# Tuning an antibody against a fungal glutaredoxin

The target is a glutaredoxin from an ascomycete fungus, a member of a family of small proteins that work with glutathione.

Target sequence: MTMLPICLLSTEVKAAIDKAVASAPVVLFMKGTPETPQCGFSRASIQILGLQGVDPKKFTAFNVLEDPELRQGIKEYSDWPTIPQLYVEKEFIGGCDILMSMHQNGELAKLLAEKGVLVTGEPETEK

The binder is an antibody Fv with a heavy chain (HC) and a light chain (LC).

Starting design: VH: QVQLVQSGAEVKKPGSSVKVSCKASGGIFRKALIGWVRQAPGQGLEWMGVILPLLGATDYPQRFQGRVTITADESTATAYMELRSLRSDDTAVYYCARRLRRGGRHTGFGYWGQGTLVTVSS VL: DIQMTQSPSSLSASVGDRVTITCRASDMILRNLNWYQHKPGEAPKLLIYSASNLHTGVPSRFSGSGSGTDFTLTINNLQPEDFATYYCQQSELDEISFGGGTKVEIK

Here is the predicted structure of the unmutated complex.
């Protein structure tokens, strides 16, 4: 096997992404911000996380439109060519259509509960 | 087998709108990614937008933003593309397409409608 | 937007020939590249997805290769039904784009 044909990601960019995915238990790389999503699939992903009740203190989003190196680097990092991308405890979970599927079949709720990232004790005040 | 059947040809005047339907049979509609593509005479394929019906998530190329609306009706398994403020250069064959649902990473659009000719003439 | 540049824009070939069509992305797309065949009066048909995966029912004389920005569609042993226009396509969902097409004509 040749070492170069599969490694396009710089060491510095990889280290920055390692740090980013470790910055919170739930990390979303998206187009725009949670307050101002810049594409419909990023918006849908934020909406799903909100419906699931993800604890805001355990969540961080990164806007790839502000950083072209991040946008390209995160695709190589996950070997997933589209945005958004969800990570839970450093593990790549998927993009928007995977999140929507897991939301519908209950697998996302199960995963997030098992990881302890949901808001607890206040179900009627959360949306 | 998944089939996509589109509405029939239409003749329109400039300034009007057109709404083309795409009825899916077979497969699970609400989890499908549905896209719209057109081809004007003598031109290549041009992407117009996509919808993921489950949450109504849509995106459009900038050049169509504000003129195109893509919707889906899960109860009838039908997607729609509406193009407003028609111009003569909107004359084209319009196709709907569905992404392969469970292929490998980022599969292509494996199912296509038969096409709908929209003619815009003054 | 990611622009896809196909070459050649047209070519002439005979039955039995081997033809090669190239596609270049203006930005890194990994292997997120599909190939379609389009004949007049018919809907496009998916040939290759994810750069090199043959779609169900597509003859094995079709193959795709490449990653990053440079991609190739190869047709071996060209058949009469293969005279068509071929398009590459990248599919980052809100930035989907097609190449300009390559028309393969009978010599």
């Amino acid at each position: 096997m040749t070492m170069l044909p599969i490694c396009l990601l710089s060491t510095e960019v990889k280290a920055a992404i390692d740090k980013a995915v470790a910055s919170a238990p739930v990390v979303l790389f998206m187009k725009g911000t949670p307050e101002t999503p810049q594409c419909g699939f990023s918006r849908a992903s934020i909406q799903i996380l909100g419906l699931q009740g993800v604890d805001p203190k355990k969540f961080t989003a990164f806007n790839v439109l502000e950083d072209p190196e991040l946008r390209q680097g995160i695709k190589e990092y996950s070997d997933w060519p589209t945005i958004p991308q969800l990570y839970v405890e450093k593990e790549f979970i998927g993009g928007c259509d995977i999140l929507m599927s897991m939301h519908q079949n209950g697998e996302l709720a199960k995963l997030l509960a098992e990881k302890g990232v949901l808001v607890t004790g206040e179900p009627e005040t959360e949306k | 087998q998944v089939q996509l059947v589109q509405s029939g040809a239409e003749v329109k005047k400039p300034g009007s709108s057109v709404k083309v339907s795409c009825k899916a049979s077979g497969g699970i509609f609400r989890k499908a990614l549905i896209g719209w593509v057109r081809q004007a005479p003598g031109q290549g394929l041009e992407w117009m937008g996509v919808i993921l019906p489950l949450l109504g998530a849509t995106d459009y190329p900038q050049r169509f933003q504000g003129r195109v609306t893509i919707t889906a009706d899960e109860s009838t398994a039908t997607a729609y593309m509406e193009l407003r403020s028609l111009r003569s250069d909107d004359t084209a064959v319009y196709y709907c397409a569905r992404r392969l649902r469970r292929g490998g990473r980022h599969t292509g659009f494996g199912y296509w409608g038969q096409g709908t000719l929209v003619t815009v003439s003054s | 937007d990611i622009q896809m540049t196909q070459s050649p824009s047209s070519l002439s070939a005979s039955v039995g020939d081997r033809v090669t069509i190239t596609c270049r992305a203006s930005d890194m797309i990994l292997r997120n590249l599909n190939w379609y065949q389009h004949k007049p009066g018919e809907a496009p048909k998916l040939l290759i997805y994810s750069a090199s995966n043959l779609h169900t029912g597509v003859p094995s004389r079709f193959s795709g290769s490449g990653s990053g920005t440079d991609f190739t569609l190869t047709i071996n042993n060209l058949q009469p039904e293969d005279f068509a226009t071929y398009y590459c396509q990248q599919s980052e969902l809100d930035e989907i784009s097609f190449g300009g097409g390559t028309k393969v004509e009978i010599k």

Numbering runs sequentially along each chain. Binder residues carry an HC or LC tag, and untagged residues belong to the target.

The site combines a nonpolar patch around Phe41 and Met100, a loop running through Trp80 and Pro81, and a basic cluster of Lys31, Arg71 and Lys75. Every structure and outcome here comes from computer prediction, and none from experiment. Each mutant is built on, and compared with, the best design so far, called the reference.

## HC K31H and LC E92I

According to the structural model, HC K31H with LC E92I sharply decreases binding. The mutant has no reliable placement on the target. HC Lys31 makes no lasting contact in the reference, whereas LC Glu92 forms salt bridges with Lys31, Arg71 and Lys75. Isoleucine cannot pair with those charges, making it the likelier culprit, though neither swap is tested alone.

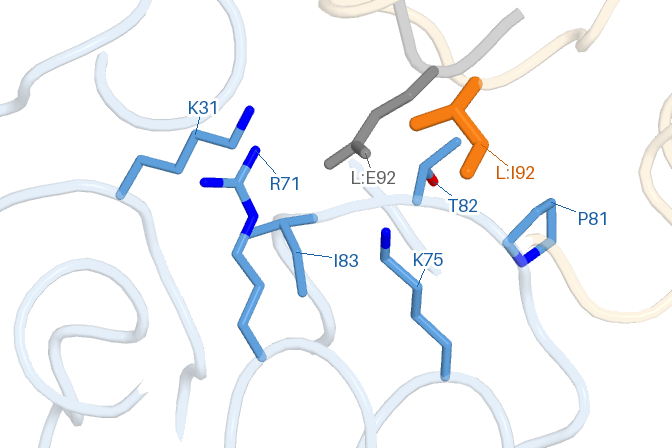
LC E92I near target Lys31, Arg71 and Lys75, with the old side chain gray, the new one orange and target residues blue. Only one of the repeated predictions is pictured each time, with dashes for its possible hydrogen bonds; the text follows the consensus of the predictions, so the two can differ.

## LC D27L

The prediction for LC D27L is essentially unaltered binding. LC Asp27 only grazes Gln72, and leucine rests against it more fully. This peripheral contact seems to count for little, and the swap is not kept.

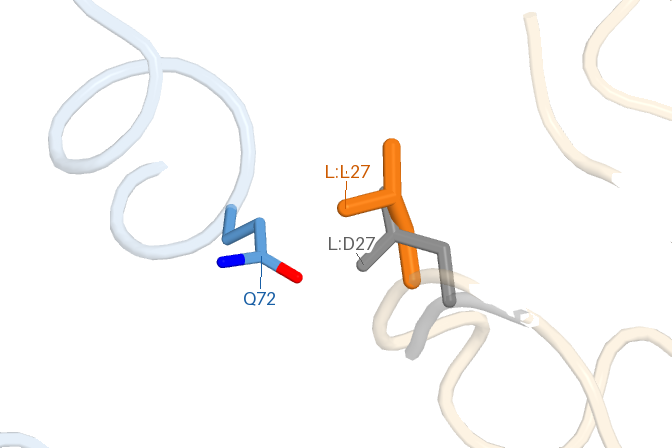
LC D27L beside target Gln72.

## HC L52F, LC D94N and LC E95D

When HC L52F, LC D94N and LC E95D enter the reference, predicted binding declines steeply. No trustworthy pose emerges. In the reference, HC Leu52 lies against Phe41 and Met100, LC Asp94 pairs with Lys31, and LC Glu95 pairs with Lys31 and Arg71. The swaps respectively add bulk, remove a charge and shorten an acid's reach, and any could be responsible.

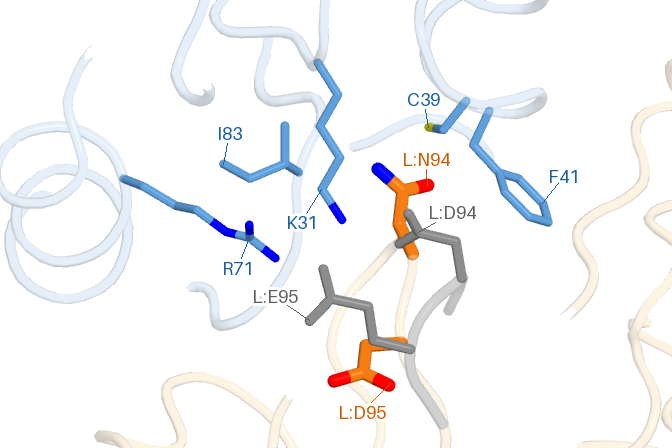
LC D94N and LC E95D, overlaid on the earlier pose, near target Lys31, Cys39, Phe41 and Arg71.

## HC H106F

According to the model, HC H106F greatly increases binding. In this third HC loop, HC His106 hydrogen-bonds to Trp80 and touches Pro81 and Thr82. Phenylalanine instead lies against Asp97 and hydrogen-bonds to it through its backbone.

Nearby, HC Arg101 gains a hydrogen bond to Ser101 and HC Arg105 meets Pro81, while HC Arg99 loses its salt bridge to Asp97. The nonpolar ring probably helps by reseating the loop as a whole. This mutant becomes the reference.

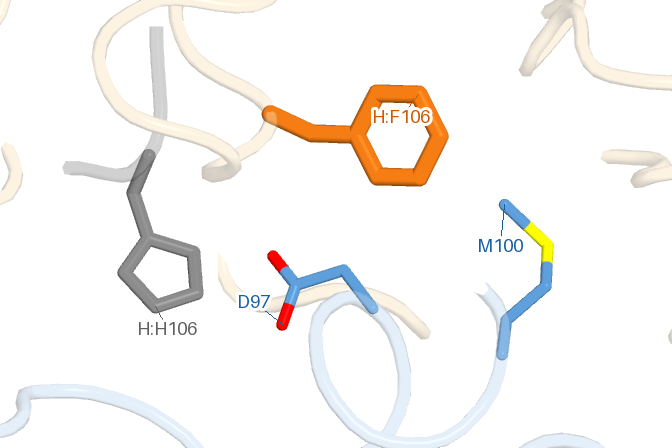
HC H106F near target Asp97 and Met100, with the old binder overlaid on the new pose.

## HC G56D and LC I96V

For HC G56D with LC I96V, the model reports improved binding. Neither position touches the target consistently before or after, so contacts do not explain the gain. Both swaps are carried forward.

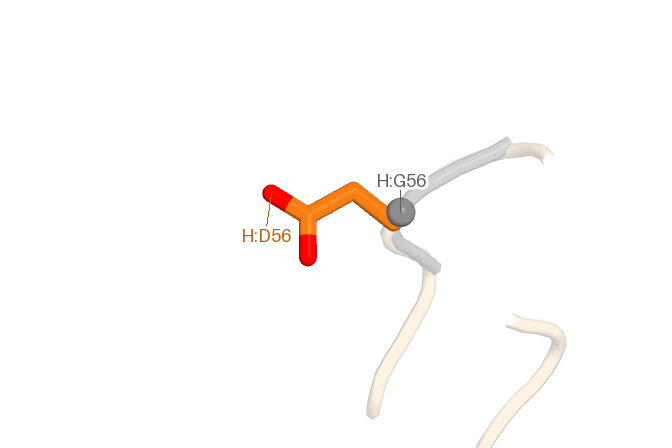
HC G56D, with no target residue close enough to draw.

## HC L55M

When HC L55M is introduced, predicted binding declines. In the second HC loop, HC Leu55 sits against Ala44 and Met100. Methionine keeps Ala44 but trades Met100 for Ile48, and HC Ala57 loses touch with Phe41. A flexible, unbranched chain may fill this patch less snugly. HC Leu55 stays.

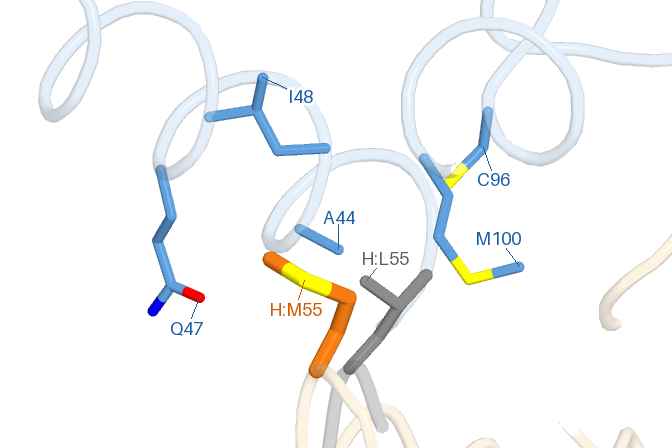
HC L55M among target Ala44, Ile48 and Met100.

## HC F106L and LC L93R

According to the model, HC F106L with LC L93R strongly decreases binding. The complex can no longer be placed with confidence. One swap removes the ring beside Asp97. The other puts a positive charge where LC Leu93 meets Phe41 and Thr82, close to the target's basic cluster. Either could be costly.

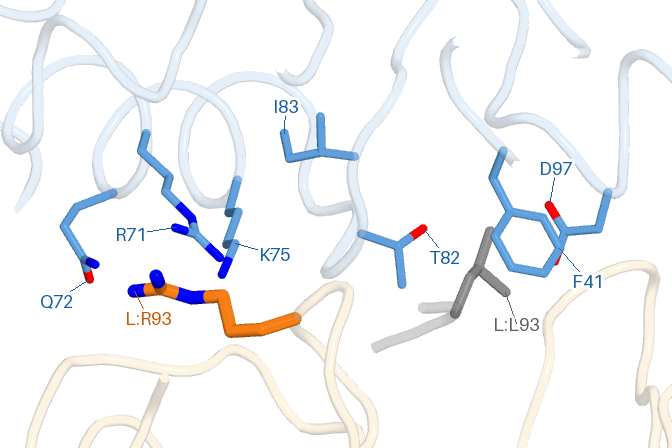
LC L93R, overlaid on the earlier pose, near target Phe41, Arg71, Lys75 and Thr82.

## HC D59N

The model's verdict on HC D59N is severely impaired binding. HC Asp59 rests on Cys39 and hydrogen-bonds to the backbone of Gly40. Asparagine merely brushes Gln38 and Cys39, and HC Phe106 loses its bond to Asp97. A new backbone bond from HC Thr58 to Gly40 evidently does not compensate. Since the two side chains are nearly the same shape, the carboxylate itself appears to matter.

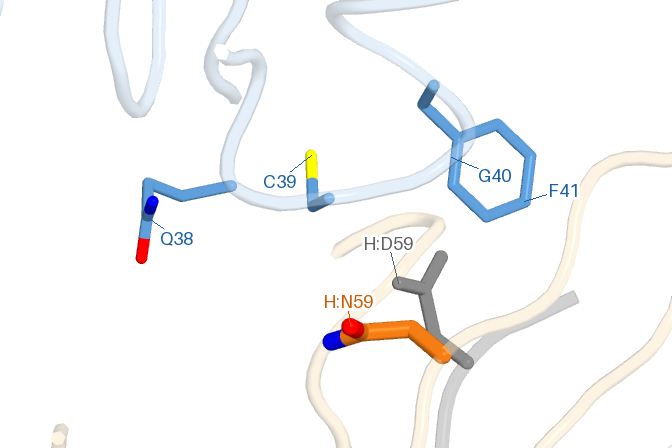
HC D59N beside target Gln38, Cys39 and Gly40.

## HC F106D

When HC F106D is introduced, predicted binding falls drastically. The model finds no dependable pose. Aspartate removes the ring and would put a negative charge beside Asp97. Together with the histidine and leucine results, this suggests that the position prefers a large, nonpolar ring.

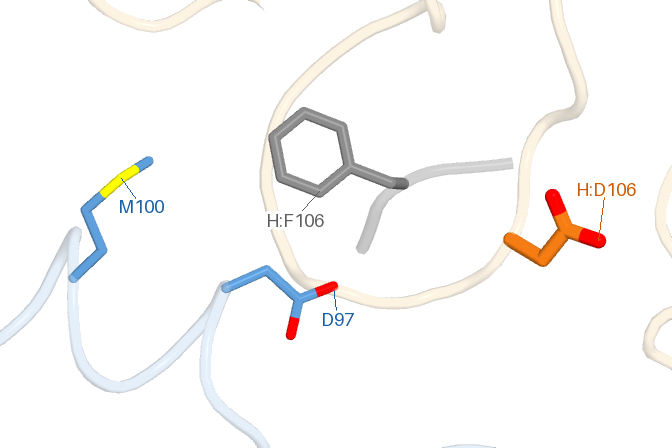
HC F106D, overlaid on the earlier pose, near target Asp97 and Met100.

## HC D59H and HC R101N

According to the model, HC D59H with HC R101N greatly decreases binding. HC His59 still touches Cys39 but lacks the Gly40 hydrogen bond. HC Asn101 gives up arginine's bonds to Ser101 and the Asp97 backbone. Losing HC Asp59 could be enough, judging by the asparagine mutant there, but the two effects cannot be separated.

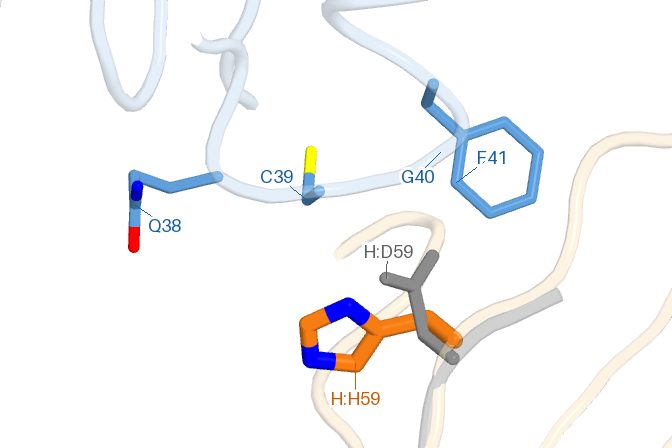
HC D59H beside target Cys39 and Gly40.

## HC D59Q and HC R105K

The prediction for HC D59Q with HC R105K is heavily impaired binding. Yet HC Gln59 keeps the Cys39 contact and Gly40 bond, and HC Lys105 still lies against Trp80 and Pro81. Elsewhere, HC Ala57 leaves Gly40, and HC Arg101 exchanges its hydrogen bonds for a salt bridge to Asp97.

These contacts explain little of the drop. Every replacement of HC Asp59 removes a negative charge, so that charge may matter beyond the hydrogen bond.

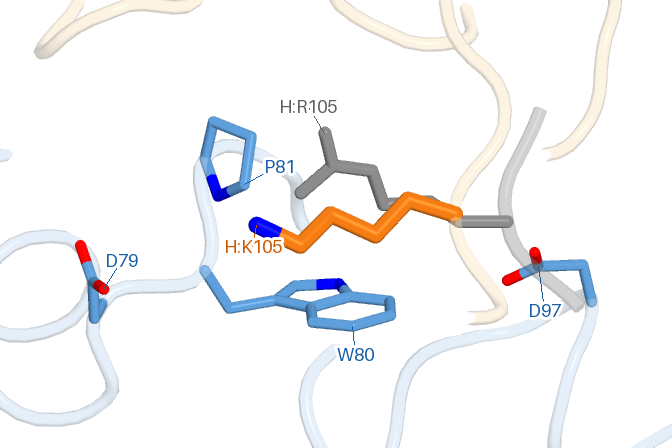
HC R105K near target Asp79, Trp80 and Pro81.

## HC R101L and LC L93F

When HC R101L and LC L93F enter the reference, predicted binding drops sharply. HC Leu101 cannot make arginine's side-chain hydrogen bonds and loses steady contact. LC Phe93 keeps Phe41 but trades Thr82 for Cys96 and Asp97, while HC Leu55 shifts from Met100 to Ile48. The larger ring may nudge the interface out of register, although neither swap is isolated.

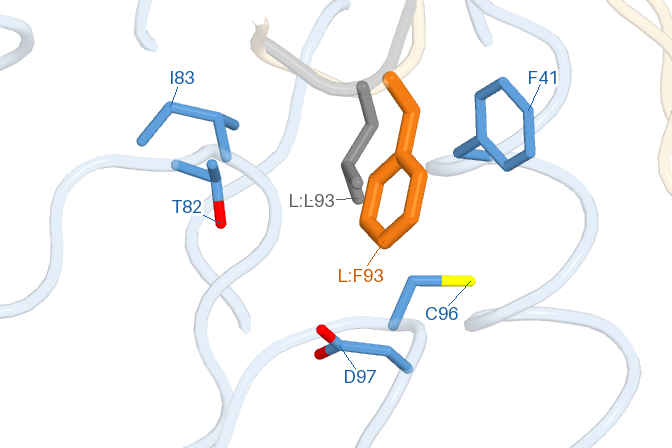
LC L93F among target Phe41, Thr82, Cys96 and Asp97.

## HC L55F, HC A57I and HC T58I

According to the model, HC L55F, HC A57I and HC T58I together increase binding. HC Phe55 keeps Ala44 and Met100, adds Ile48 and His103, and makes a backbone hydrogen bond to Arg43. HC Ile57 extends alanine's footprint on Gly40 and Phe41 to Ala44. HC Ile58 has no lasting contact, where threonine only skims Gly40.

LC Arg31 also gains a salt bridge to Asp79, while HC Leu52 leaves Phe41 and HC Leu54 eases off Met100. Fuller coverage of the nonpolar helical surface plausibly explains the gain, with credit belonging to the set. All three swaps join the reference.

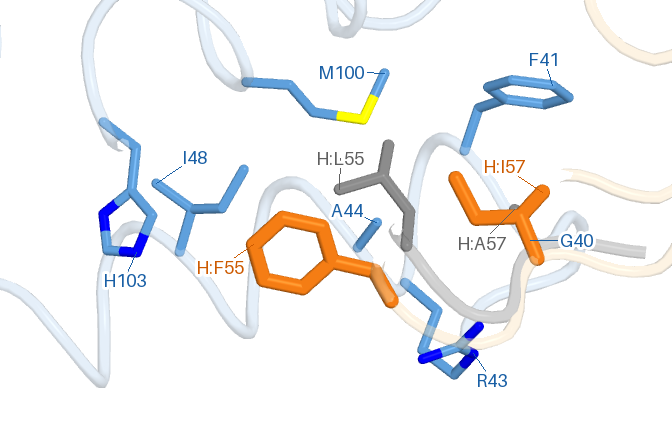
HC L55F and HC A57I near target Phe41, Arg43, Ala44, Ile48, Met100 and His103.

## HC K31L

For HC K31L, the model reports impaired binding. Both lysine and leucine only graze Gln104. Elsewhere, HC Phe55 gains Leu51 and the bridge from LC Arg31 to Asp79 disappears. The local contacts offer no clear cause, and HC Lys31 stays.

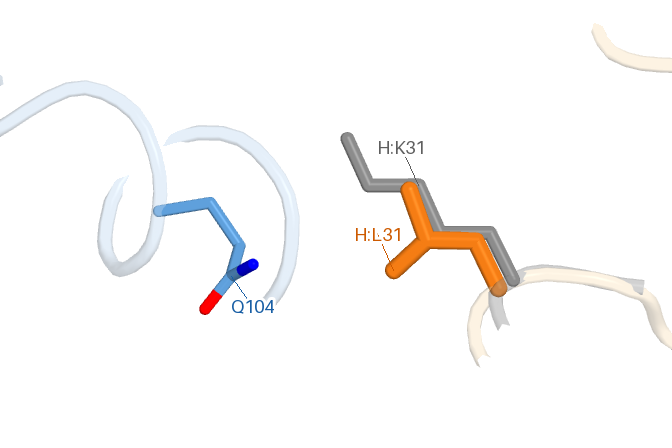
HC K31L beside target Gln104.

## HC R30S and LC H55Y

When HC R30S and LC H55Y are introduced, predicted binding holds steady. Neither position engages the target before or after. The bridge from LC Arg31 to Asp79 disappears here too, so its loss probably does not explain the previous result. Neither swap is kept.

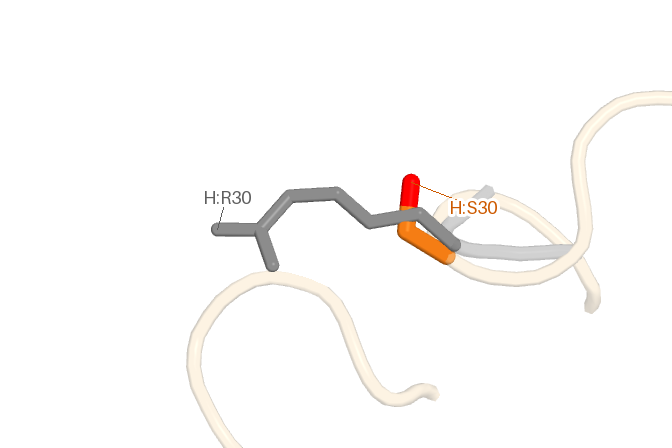
HC R30S, with no target residue close enough to draw.

## HC F55Y, LC E92D and LC L93I

According to the model, HC F55Y with LC E92D and LC L93I decreases binding. HC Tyr55 keeps most of phenylalanine's contacts but loses His103. LC Asp92 still pairs with Lys31 and Arg71, and gains Thr82 and a bond to the Ile83 backbone, but misses Lys75. LC Ile93 adds Asp97 to leucine's contacts, while HC Arg105 leaves Pro81. The shorter acid and the added hydroxyl are both plausible costs.

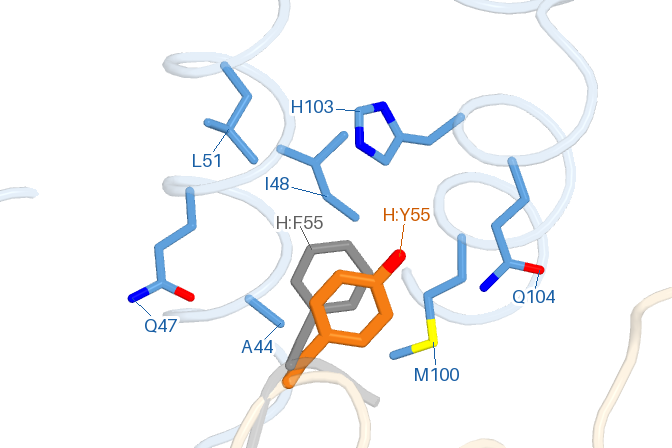
HC F55Y among target Ala44, Ile48, Met100 and His103.

## HC L54F, HC R101K and LC D27Y

The prediction for HC L54F, HC R101K and LC D27Y is essentially unaltered binding. HC Phe54 turns glancing contacts with Met100 and Gln104 into firmer ones, and LC Tyr27 does likewise with Gln72. However, HC Lys101 loses arginine's hydrogen bonds and HC Phe106 comes away from Asp97. Gains and losses may cancel, or these contacts may be dispensable. The reference stands.

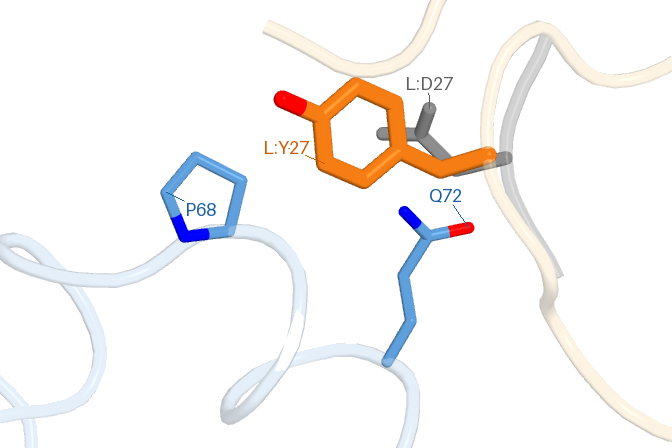
LC D27Y near target Pro68 and Gln72.

## The best design

The best design carries HC L55F, G56D, A57I, T58I and H106F, plus LC I96V. It is predicted to bind far better than the start, with a confidently modelled interface in which HC Asp56 also makes a backbone hydrogen bond to Arg43.

Final design: VH: QVQLVQSGAEVKKPGSSVKVSCKASGGIFRKALIGWVRQAPGQGLEWMGVILPLFDIIDYPQRFQGRVTITADESTATAYMELRSLRSDDTAVYYCARRLRRGGRFTGFGYWGQGTLVTVSS VL: DIQMTQSPSSLSASVGDRVTITCRASDMILRNLNWYQHKPGEAPKLLIYSASNLHTGVPSRFSGSGSGTDFTLTINNLQPEDFATYYCQQSELDEVSFGGGTKVEIK

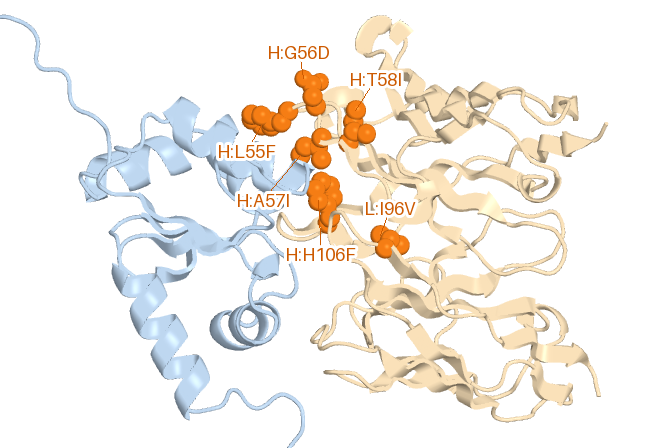
The final complex, with the target pale blue, the binder pale orange and side chains that differ from the start as orange spheres.

## What this target wants

The predictions favor phenylalanine at HC 106, beside Asp97, and aspartate at HC 59, against Cys39 and Gly40. These preferences have the firmest support, because single swaps test them.

They also favor generous nonpolar coverage of Phe41, Ala44, Ile48 and Met100, supplied by HC Leu33, HC Leu52, HC Phe55 and HC Ile57. The basic cluster appears to want acids, with glutamate at LC 92 and LC 95 and aspartate at LC 94, alongside leucine at LC 93. That evidence comes from combined swaps. LC Leu30 and HC Arg105 cover Trp80 and Pro81, while HC Arg101 reaches Asp97 and Ser101 but may be replaceable by lysine.

The models disfavor neutralizing HC Asp59, an acid at HC 106, methionine at HC 55 and leucine at HC 31, and every mutant that removes or shortens an acid facing the basic cluster fares worse. Extra contact with Gln72 from LC 27 brings no predicted benefit.